# Nanobody mutations against a MoaD/ThiS family protein

The target is a MoaD/ThiS family protein from Nitrososphaerota.

Target sequence: MRSMHLSEGSDVKQKILVRILGPLKELSEVSALELETSGDESVLDALRKLPEKLRERILEADEVSPDILLLVDGVEVSCLGSPKKIPVREVKEISLVPVVHGG

Starting nanobody, numbered sequentially along the chain: QVQLVESGGGLVQAGGSLRLSCAASGFIENILATHWYRQAPGKEREWVAAINYYGSLTHYADSVKGRFTISRDNAKNTVYLQMNSLKPEDTAVYYCNVLILPEDYGAYRYWGQGTQVTVSS

Backbone model:
Amino acid sequence: MRSMHLSEGSDVKQKILVRILGPLKELSEVSALELETSGDESVLDALRKLPEKLRERILEADEVSPDILLLVDGVEVSCLGSPKKIPVREVKEISLVPVVHGG
Amino acid sequence: QVQLVESGGGLVQAGGSLRLSCAASGFIENILATHWYRQAPGKEREWVAAINYYGSLTHYADSVKGRFTISRDNAKNTVYLQMNSLKPEDTAVYYCNVLILPEDYGAYRYWGQGTQVTVSS
């Protein structure tokens, strides 16, 4: 986890860059988009704001689909914890890409 | 197809230093991230450090902060883990893991074979 201070109540709106990688670009017309977030939202809350077709591919109920790799600031999210527990105020970039089990 | 080779492990006294390398070869395009993991005997593998492709963002597990530094040399497709102030608790096999996105395919995960680090008291 990156070492960042948290600013209670002083964080207003912020933006997160979401990179849409690999075959996921076929569901969106862009390879990146910005989401407006508030500091009390989680990474999962931010993912719920994705356009419908992309969101439905990425999320199964309240969980990231097991075949989707989620990177938070370049770190695989499993190293940081559950997306629903990671505050967006500490995040500048999310990357989304299907994972292929290689040989 | 990508091959990863870790090197730089060995036996060192507590308080010493080692520098691990993770060299990638083969079809190496669009590296997303490189992570170091370690696994001690009888324990589950644990994450140690990560670096994004540009080297602009680094992250460390709490157990190694201030002692370990991850860096990369993109011209050599190599990621380094400088390990200082080593403790017996750092004894483990260290693995690198590379995430690669060739073209418009999904991400591929590759593991190296590991390099043994043994820290004696």

Every structure here, and every verdict on binding, comes from computation rather than measurement.

## Mutant 1

What follows from changing the nanobody's Leu57 to Asp in CDR2 and Ala107 to Asn in CDR3?

Result: Predicted binding is unchanged. Asp57 sits beside the like-charged target Asp73 but forms a salt bridge with target Lys92, perhaps offsetting the repulsion. Asn107 loses alanine's contact with target Val97 and its backbone hydrogen bonds to Pro98 and Val100. The nanobody repositions, with its Tyr105 and Tyr108 finding new hydrophobic contacts. The starting design remains the current lead.

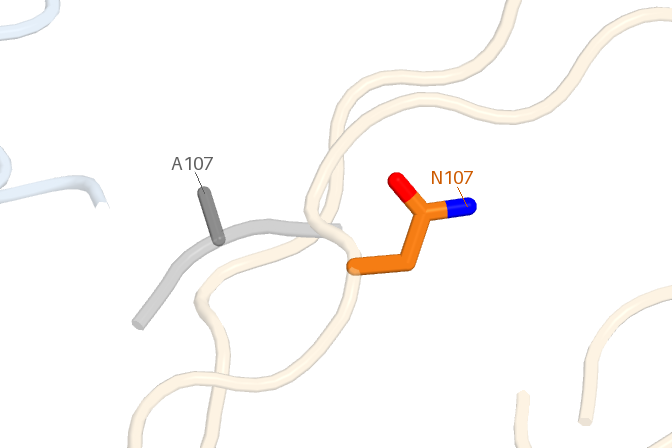
Ala107 to Asn, old binder overlaid on the new pose, with the old side chain gray, the new orange, and no target residue (blue elsewhere) near enough to draw. Dashes in these pictures mark polar contacts in a single prediction; the text follows the consensus of the predictions, so the two can differ.

## Mutant 2

How does the nanobody fare with Leu32 to Gln in CDR1, Leu57 to Trp in CDR2 and Gly106 to Arg in CDR3?

Result: It is a poorer predicted binder, with no reliable placement on the target. Glutamine puts a polar group where Leu32 met target Leu71, and the other mutations add bulk near target Asp73 and Val97. Any of them could be responsible.

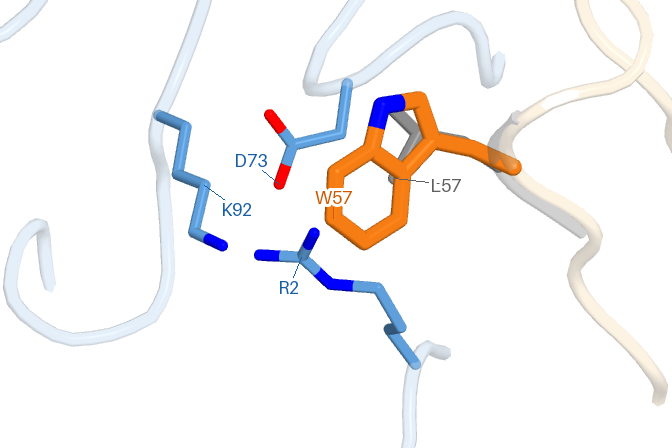
Leu57 to Trp, overlaid on the earlier pose, with target Arg2, Asp73 and Lys92.

## Mutant 3

What about Leu99 to Phe with Ala107 to Gly, both in CDR3?

Result: The pair is expected to hurt, and the modelled complex becomes uncertain. A rigid ring may fit poorly where leucine touched target Leu69, or glycine may loosen the backbone that bonded to target Pro98 and Val100.

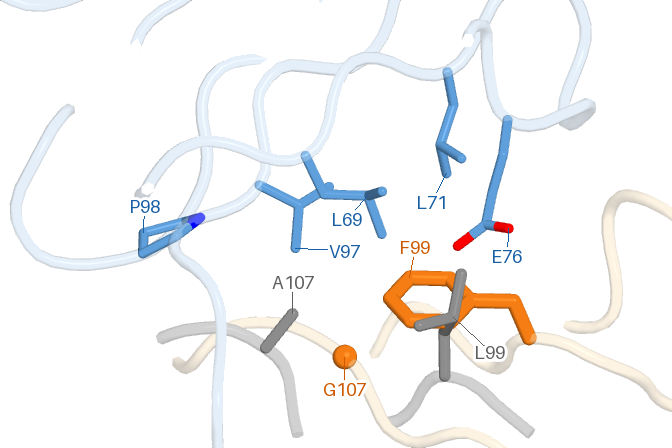
Leu99 to Phe and Ala107 to Gly, with target Leu69, Leu71, Glu76, Val97 and Pro98.

## Mutant 4

What does Asp104 to Asn do in CDR3?

Result: It is predicted to be neutral. The salt bridge to target Lys25 disappears, and asparagine only grazes target Pro23. Meanwhile the nanobody's His59 and Leu99 reach target Asp73 and Glu76, respectively. The bridge appears dispensable, and the current lead stays.

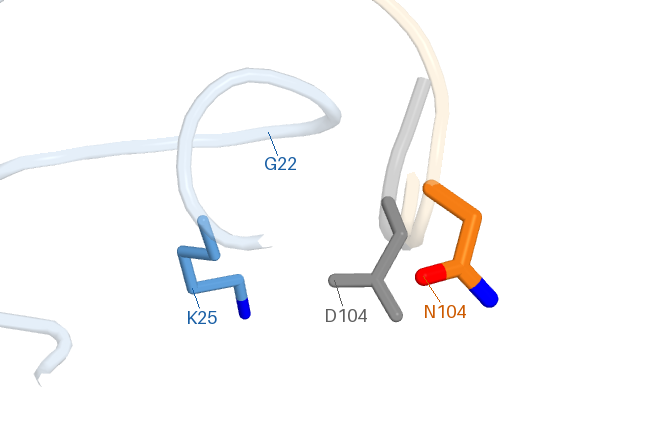
Asp104 to Asn, with target Gly22 and Lys25.

## Mutant 5

How do Leu57 to Lys in CDR2, plus Leu99 to Tyr and Tyr108 to Arg in CDR3, affect the nanobody?

Result: Predicted binding is unchanged, so none is kept. Lys57 and Arg108 preserve their predecessors' contacts with target Asp73 and Val100, plausibly through their long carbon stems. Tyr99 still meets target Leu69 and adds a hydrogen bond to Glu76, so a ring can fit here.

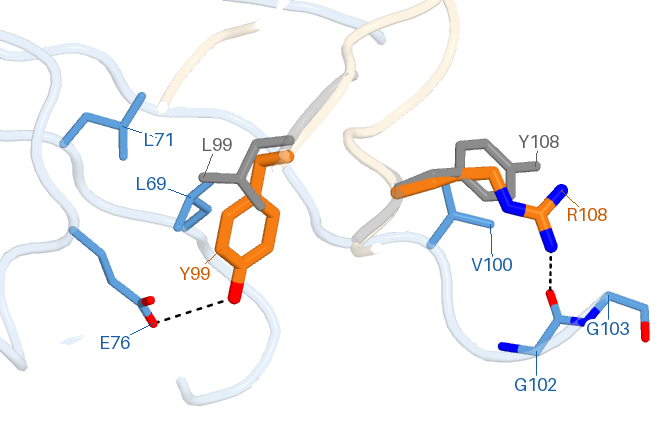
Leu99 to Tyr and Tyr108 to Arg, with target Leu69, Leu71, Glu76 and Val100.

## Mutant 6

What happens with Ala33 to Lys in CDR1, Leu57 to Phe in CDR2 and Tyr105 to Asp in CDR3?

Result: Predicted binding is sharply reduced, and no dependable binding arrangement emerges. Ala33 lay close to target Gly74, where lysine may lack room. However, the mutant also puts a ring by target Asp73 and a charge near Pro23, so the cause remains open.

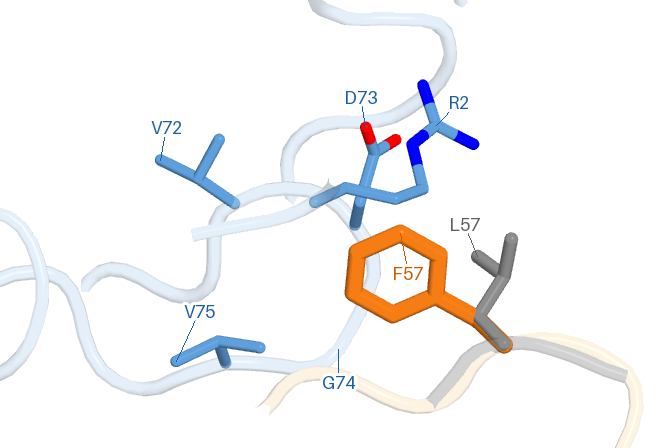
Leu57 to Phe, overlaid on the earlier pose, with target Arg2, Val72, Asp73, Gly74 and Val75.

## Mutant 7

What is the effect of Tyr54 to Glu in CDR2, with Asp104 to Pro and Arg109 to Pro in CDR3?

Result: Together they are predicted to be harmless, and the current lead stands. Position 54 makes no lasting contact before or after. The prolines remove the salt bridges to target Lys25 and Glu76 and only brush the surface, suggesting that neither charge pair is essential.

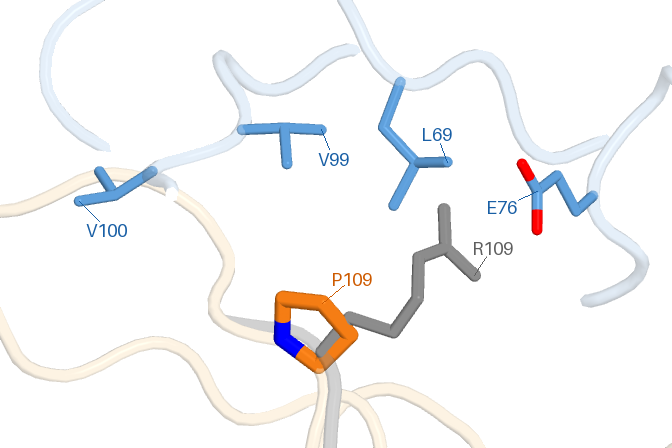
Arg109 to Pro, with target Leu69, Glu76, Val99 and Val100.

## Mutant 8

How does Leu99 to Pro in CDR3 fare?

Result: It is predicted to be deleterious, leaving the nanobody's placement unresolved. Proline probably cannot reach target Leu69 as leucine and tyrosine do, and it may distort the base of the loop.

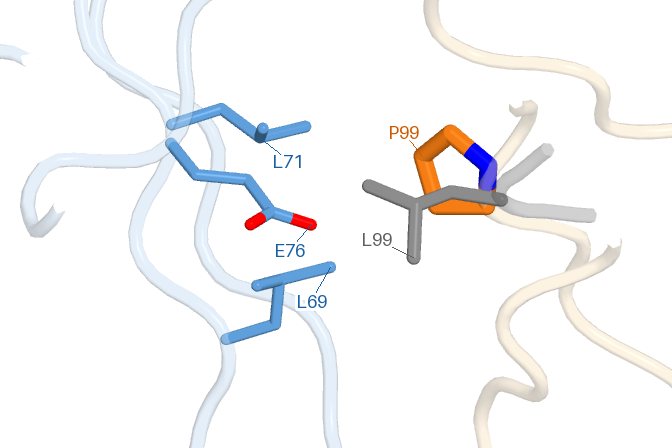
Leu99 to Pro, with target Leu69, Leu71 and Glu76.

## Mutant 9

What does Ala107 to Lys do in CDR3?

Result: Predicted binding is greatly improved, making this the current lead. Lysine itself holds no lasting contact, giving up target Val97 and the backbone bonds to Pro98 and Val100. The nanobody settles differently: its Ala33, Leu57 and His59 gain target Gly74, Lys92 and Asp73, respectively, while Tyr108 leaves target Val100. The benefit seems to come from this rearrangement.

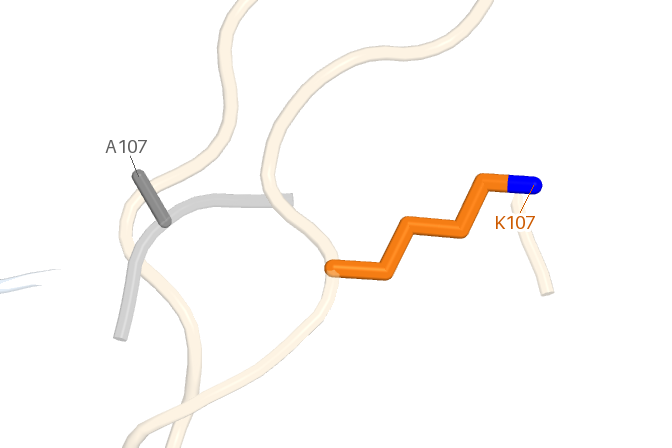
Ala107 to Lys, old binder overlaid on the new pose, with no target residue near enough to draw.

## Mutant 10

What comes of Tyr105 to Ile in CDR3?

Result: This is a much poorer predicted binder. In the current lead, the tyrosine lies across target Pro23, Pro98, Val99, Val100 and His101. Isoleucine retains only Val100, and the lost coverage may be the cost in this setting.

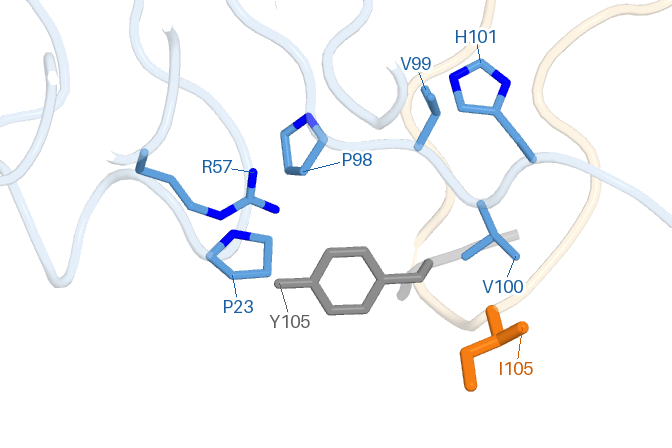
Tyr105 to Ile, with target Pro23, Pro98, Val99, Val100 and His101.

## Mutant 11

How do Asn52 to Ser and Gly55 to Leu in CDR2 change things?

Result: They are expected to help, and both enter the current lead. Serine, like asparagine, skims target Asp73, Gly74 and Glu93. Leu55 rests against target Glu93, where glycine made no lasting contact, and the nanobody's Tyr54 joins it, although Tyr105 loses target His101. Broader CDR2 contact is a plausible explanation, but neither mutation is tested alone.

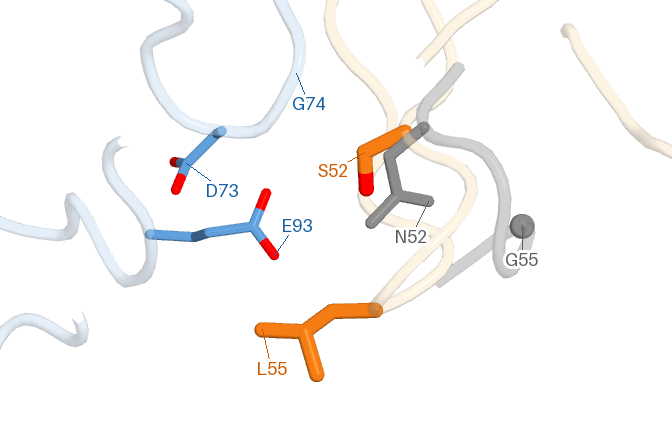
Asn52 to Ser and Gly55 to Leu, with target Asp73, Gly74 and Glu93.

## Mutant 12

What follows from Leu32 to Ala in CDR1?

Result: It is predicted to be very harmful. Alanine scarcely reaches target Leu71. The nanobody's His35 also loses its hydrogen bond to the backbone of target Glu76, and Trp47 loses target Leu80. Leucine's hydrophobic contact probably steadies the wider interface.

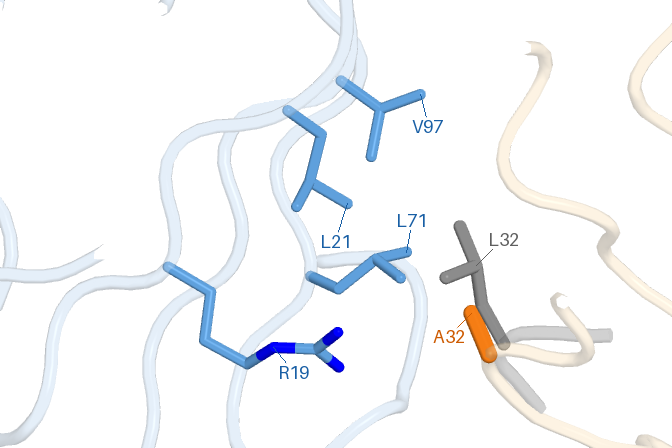
Leu32 to Ala, with target Arg19, Leu21, Leu71 and Val97.

## Mutant 13

How does the nanobody respond to Tyr105 to Glu in CDR3?

Result: Predicted binding is unchanged, and tyrosine stays. Glutamate drops target Pro23, Pro98 and Val99, keeping only Val100. Isoleucine kept that same contact in an earlier lead and fared far worse, so contacts alone do not explain this position.

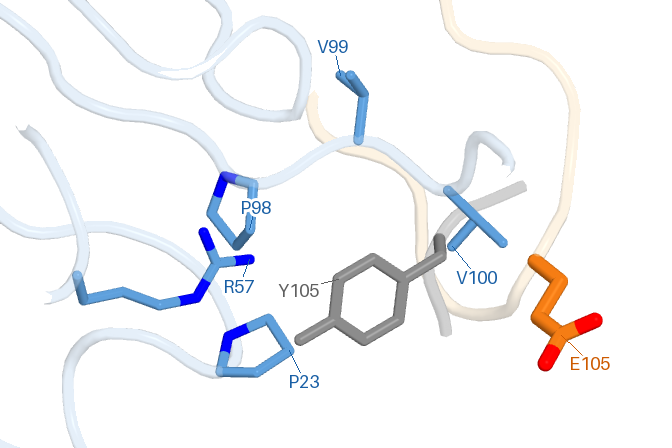
Tyr105 to Glu, with target Pro23, Arg57, Pro98, Val99 and Val100.

## Mutant 14

What about Leu55 to Ile in CDR2 with Tyr105 to Arg in CDR3?

Result: Predicted binding is reduced. Ile55 still touches target Glu93, but Arg105 trades tyrosine's broad contact for a glancing one with target Val100. The nanobody's His59 also loses a hydrogen bond to target Asp73. Since glutamate is tolerated at 105, charge may matter, though Ile55 could contribute.

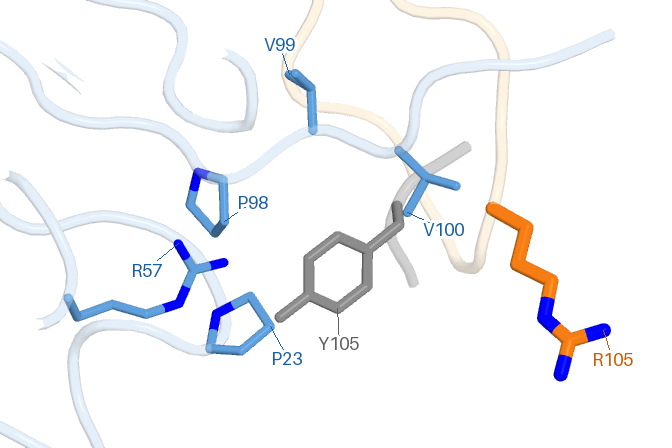
Tyr105 to Arg, with target Pro23, Arg57, Pro98, Val99 and Val100.

## Mutant 15

What happens when CDR3 takes Pro102 to Phe, Asp104 to Glu and Tyr105 to Ile?

Result: The combination is expected to hurt. Phe102 loses proline's contact with target Val97, Ile105 loses all of tyrosine's, and position 104 stays unengaged. New contacts from the nanobody's Leu32 to target Leu21 and Val97, and from Leu99 to target Glu76, apparently fail to compensate.

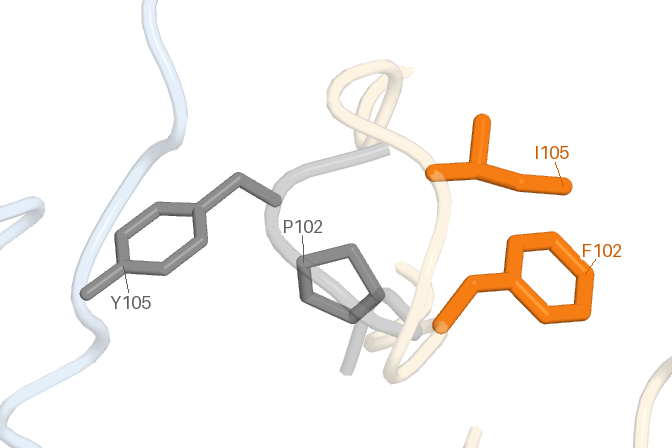
Pro102 to Phe and Tyr105 to Ile, old binder overlaid on the new pose, with no target residue near enough to draw.

## Mutant 16

What happens when CDR3 takes Pro102 to Phe, Tyr105 to Ile and Lys107 to Ala?

Result: This is a better predicted binder and becomes the current lead. Phe102 and Ile105 again give up most contact, but Ala107 regains target Val97 and the backbone bonds to Pro98 and Val100. The nanobody's Leu99 gains target Leu69, Leu71 and Glu76, while Ala33, His59 and Tyr108 lose some interactions. Comparison with mutant 15 suggests that Ala107 suits this altered loop, although position 104 also differs.

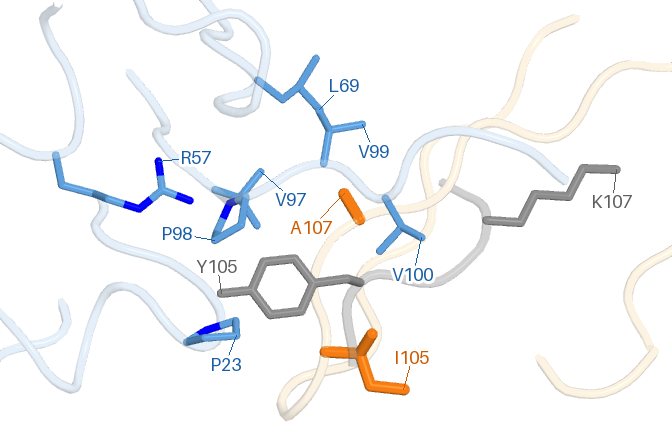
Tyr105 to Ile and Lys107 to Ala, with target Pro23, Leu69, Val97, Pro98 and Val100.

## Mutant 17

What does Ala33 to Gln do in CDR1?

Result: It is predicted to be strongly deleterious. Glutamine hydrogen-bonds to the backbone of target Gly74, which alanine only brushed. However, the nanobody's Leu32 loses target Leu71, and His35 loses both target Val75 and its bond to the Glu76 backbone. The larger side chain probably pushes these surfaces apart.

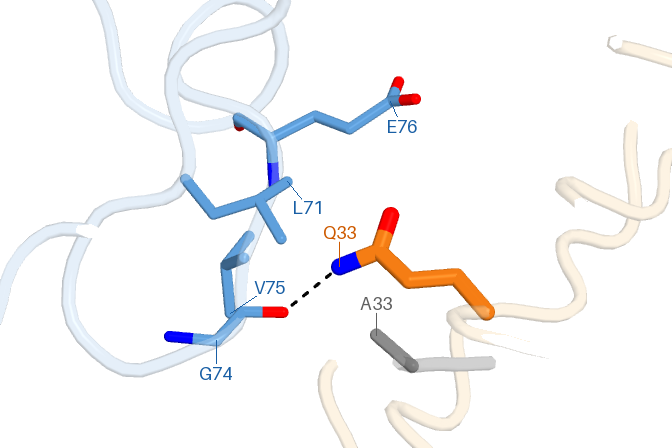
Ala33 to Gln, with target Leu71, Gly74, Val75 and Glu76.

## Mutant 18

How do Leu57 to Asp in CDR2, plus Asn97 to Gln and Leu101 to Ile in CDR3, fare?

Result: They are predicted to be neutral and are not kept. Asp57 again pairs with target Lys92 while sitting near the like-charged Asp73. Gln97 hydrogen-bonds to target Glu76, and Ile101 fits more closely against target Leu21 and Val97. These gains may be cancelled as the nanobody's His35 and Trp47 leave target Val75 and its Tyr37 leaves target Cys79.

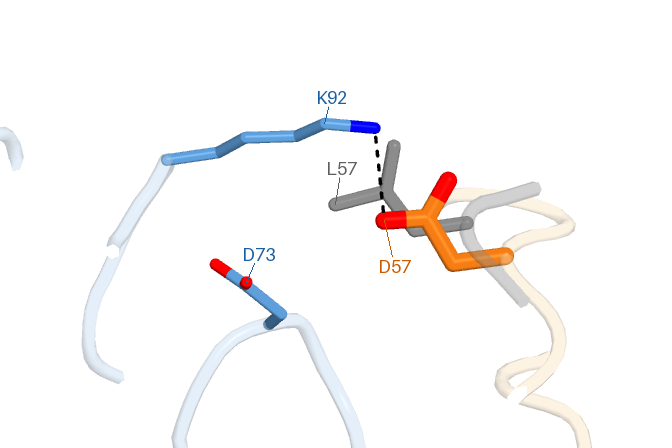
Leu57 to Asp, with target Asp73 and Lys92.

## What this target wants

The best design is mutant 16, a far better predicted binder than the start, with a confidently modelled interface. It carries Asn52 to Ser, Gly55 to Leu, Pro102 to Phe and Tyr105 to Ile.

Final sequence: QVQLVESGGGLVQAGGSLRLSCAASGFIENILATHWYRQAPGKEREWVAAISYYLSLTHYADSVKGRFTISRDNAKNTVYLQMNSLKPEDTAVYYCNVLILFEDIGAYRYWGQGTQVTVSS

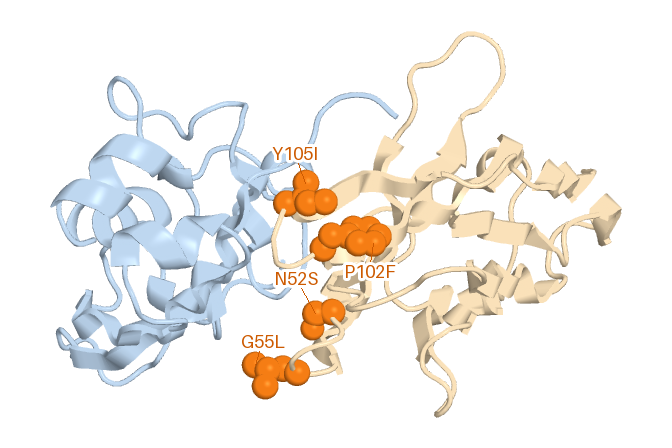
The final complex, with the target pale blue, the binder pale orange and side chains that differ from the start as orange spheres.

The predictions favor hydrophobic coverage of target Leu69 and Leu71 by the nanobody's Leu32 and Leu99, with tyrosine tolerated at 99 in one combination. They favor a small residue at 33, which seems to let His35 bond to the target's Glu76 backbone. Framework Tyr37 and Trp47 between them cover target Val75, Cys79 and Leu80, and Ser52 with Leu55 extends the interface toward target Glu93.

In CDR3, the favored choices depend on one another. Lys107 does well alongside Tyr105, while Ile105 appears in an improved design only with Phe102 and Ala107, whose backbone pairs with target Pro98 and Val100. Salt bridges to target Lys25 and Glu76 look optional.

The predictions argue against shortening the nanobody's Leu32, enlarging Ala33 or placing proline at 99. Large rings at 57 are suspect, though tried only in combinations, and a new hydrogen bond is not favored when it displaces existing contacts.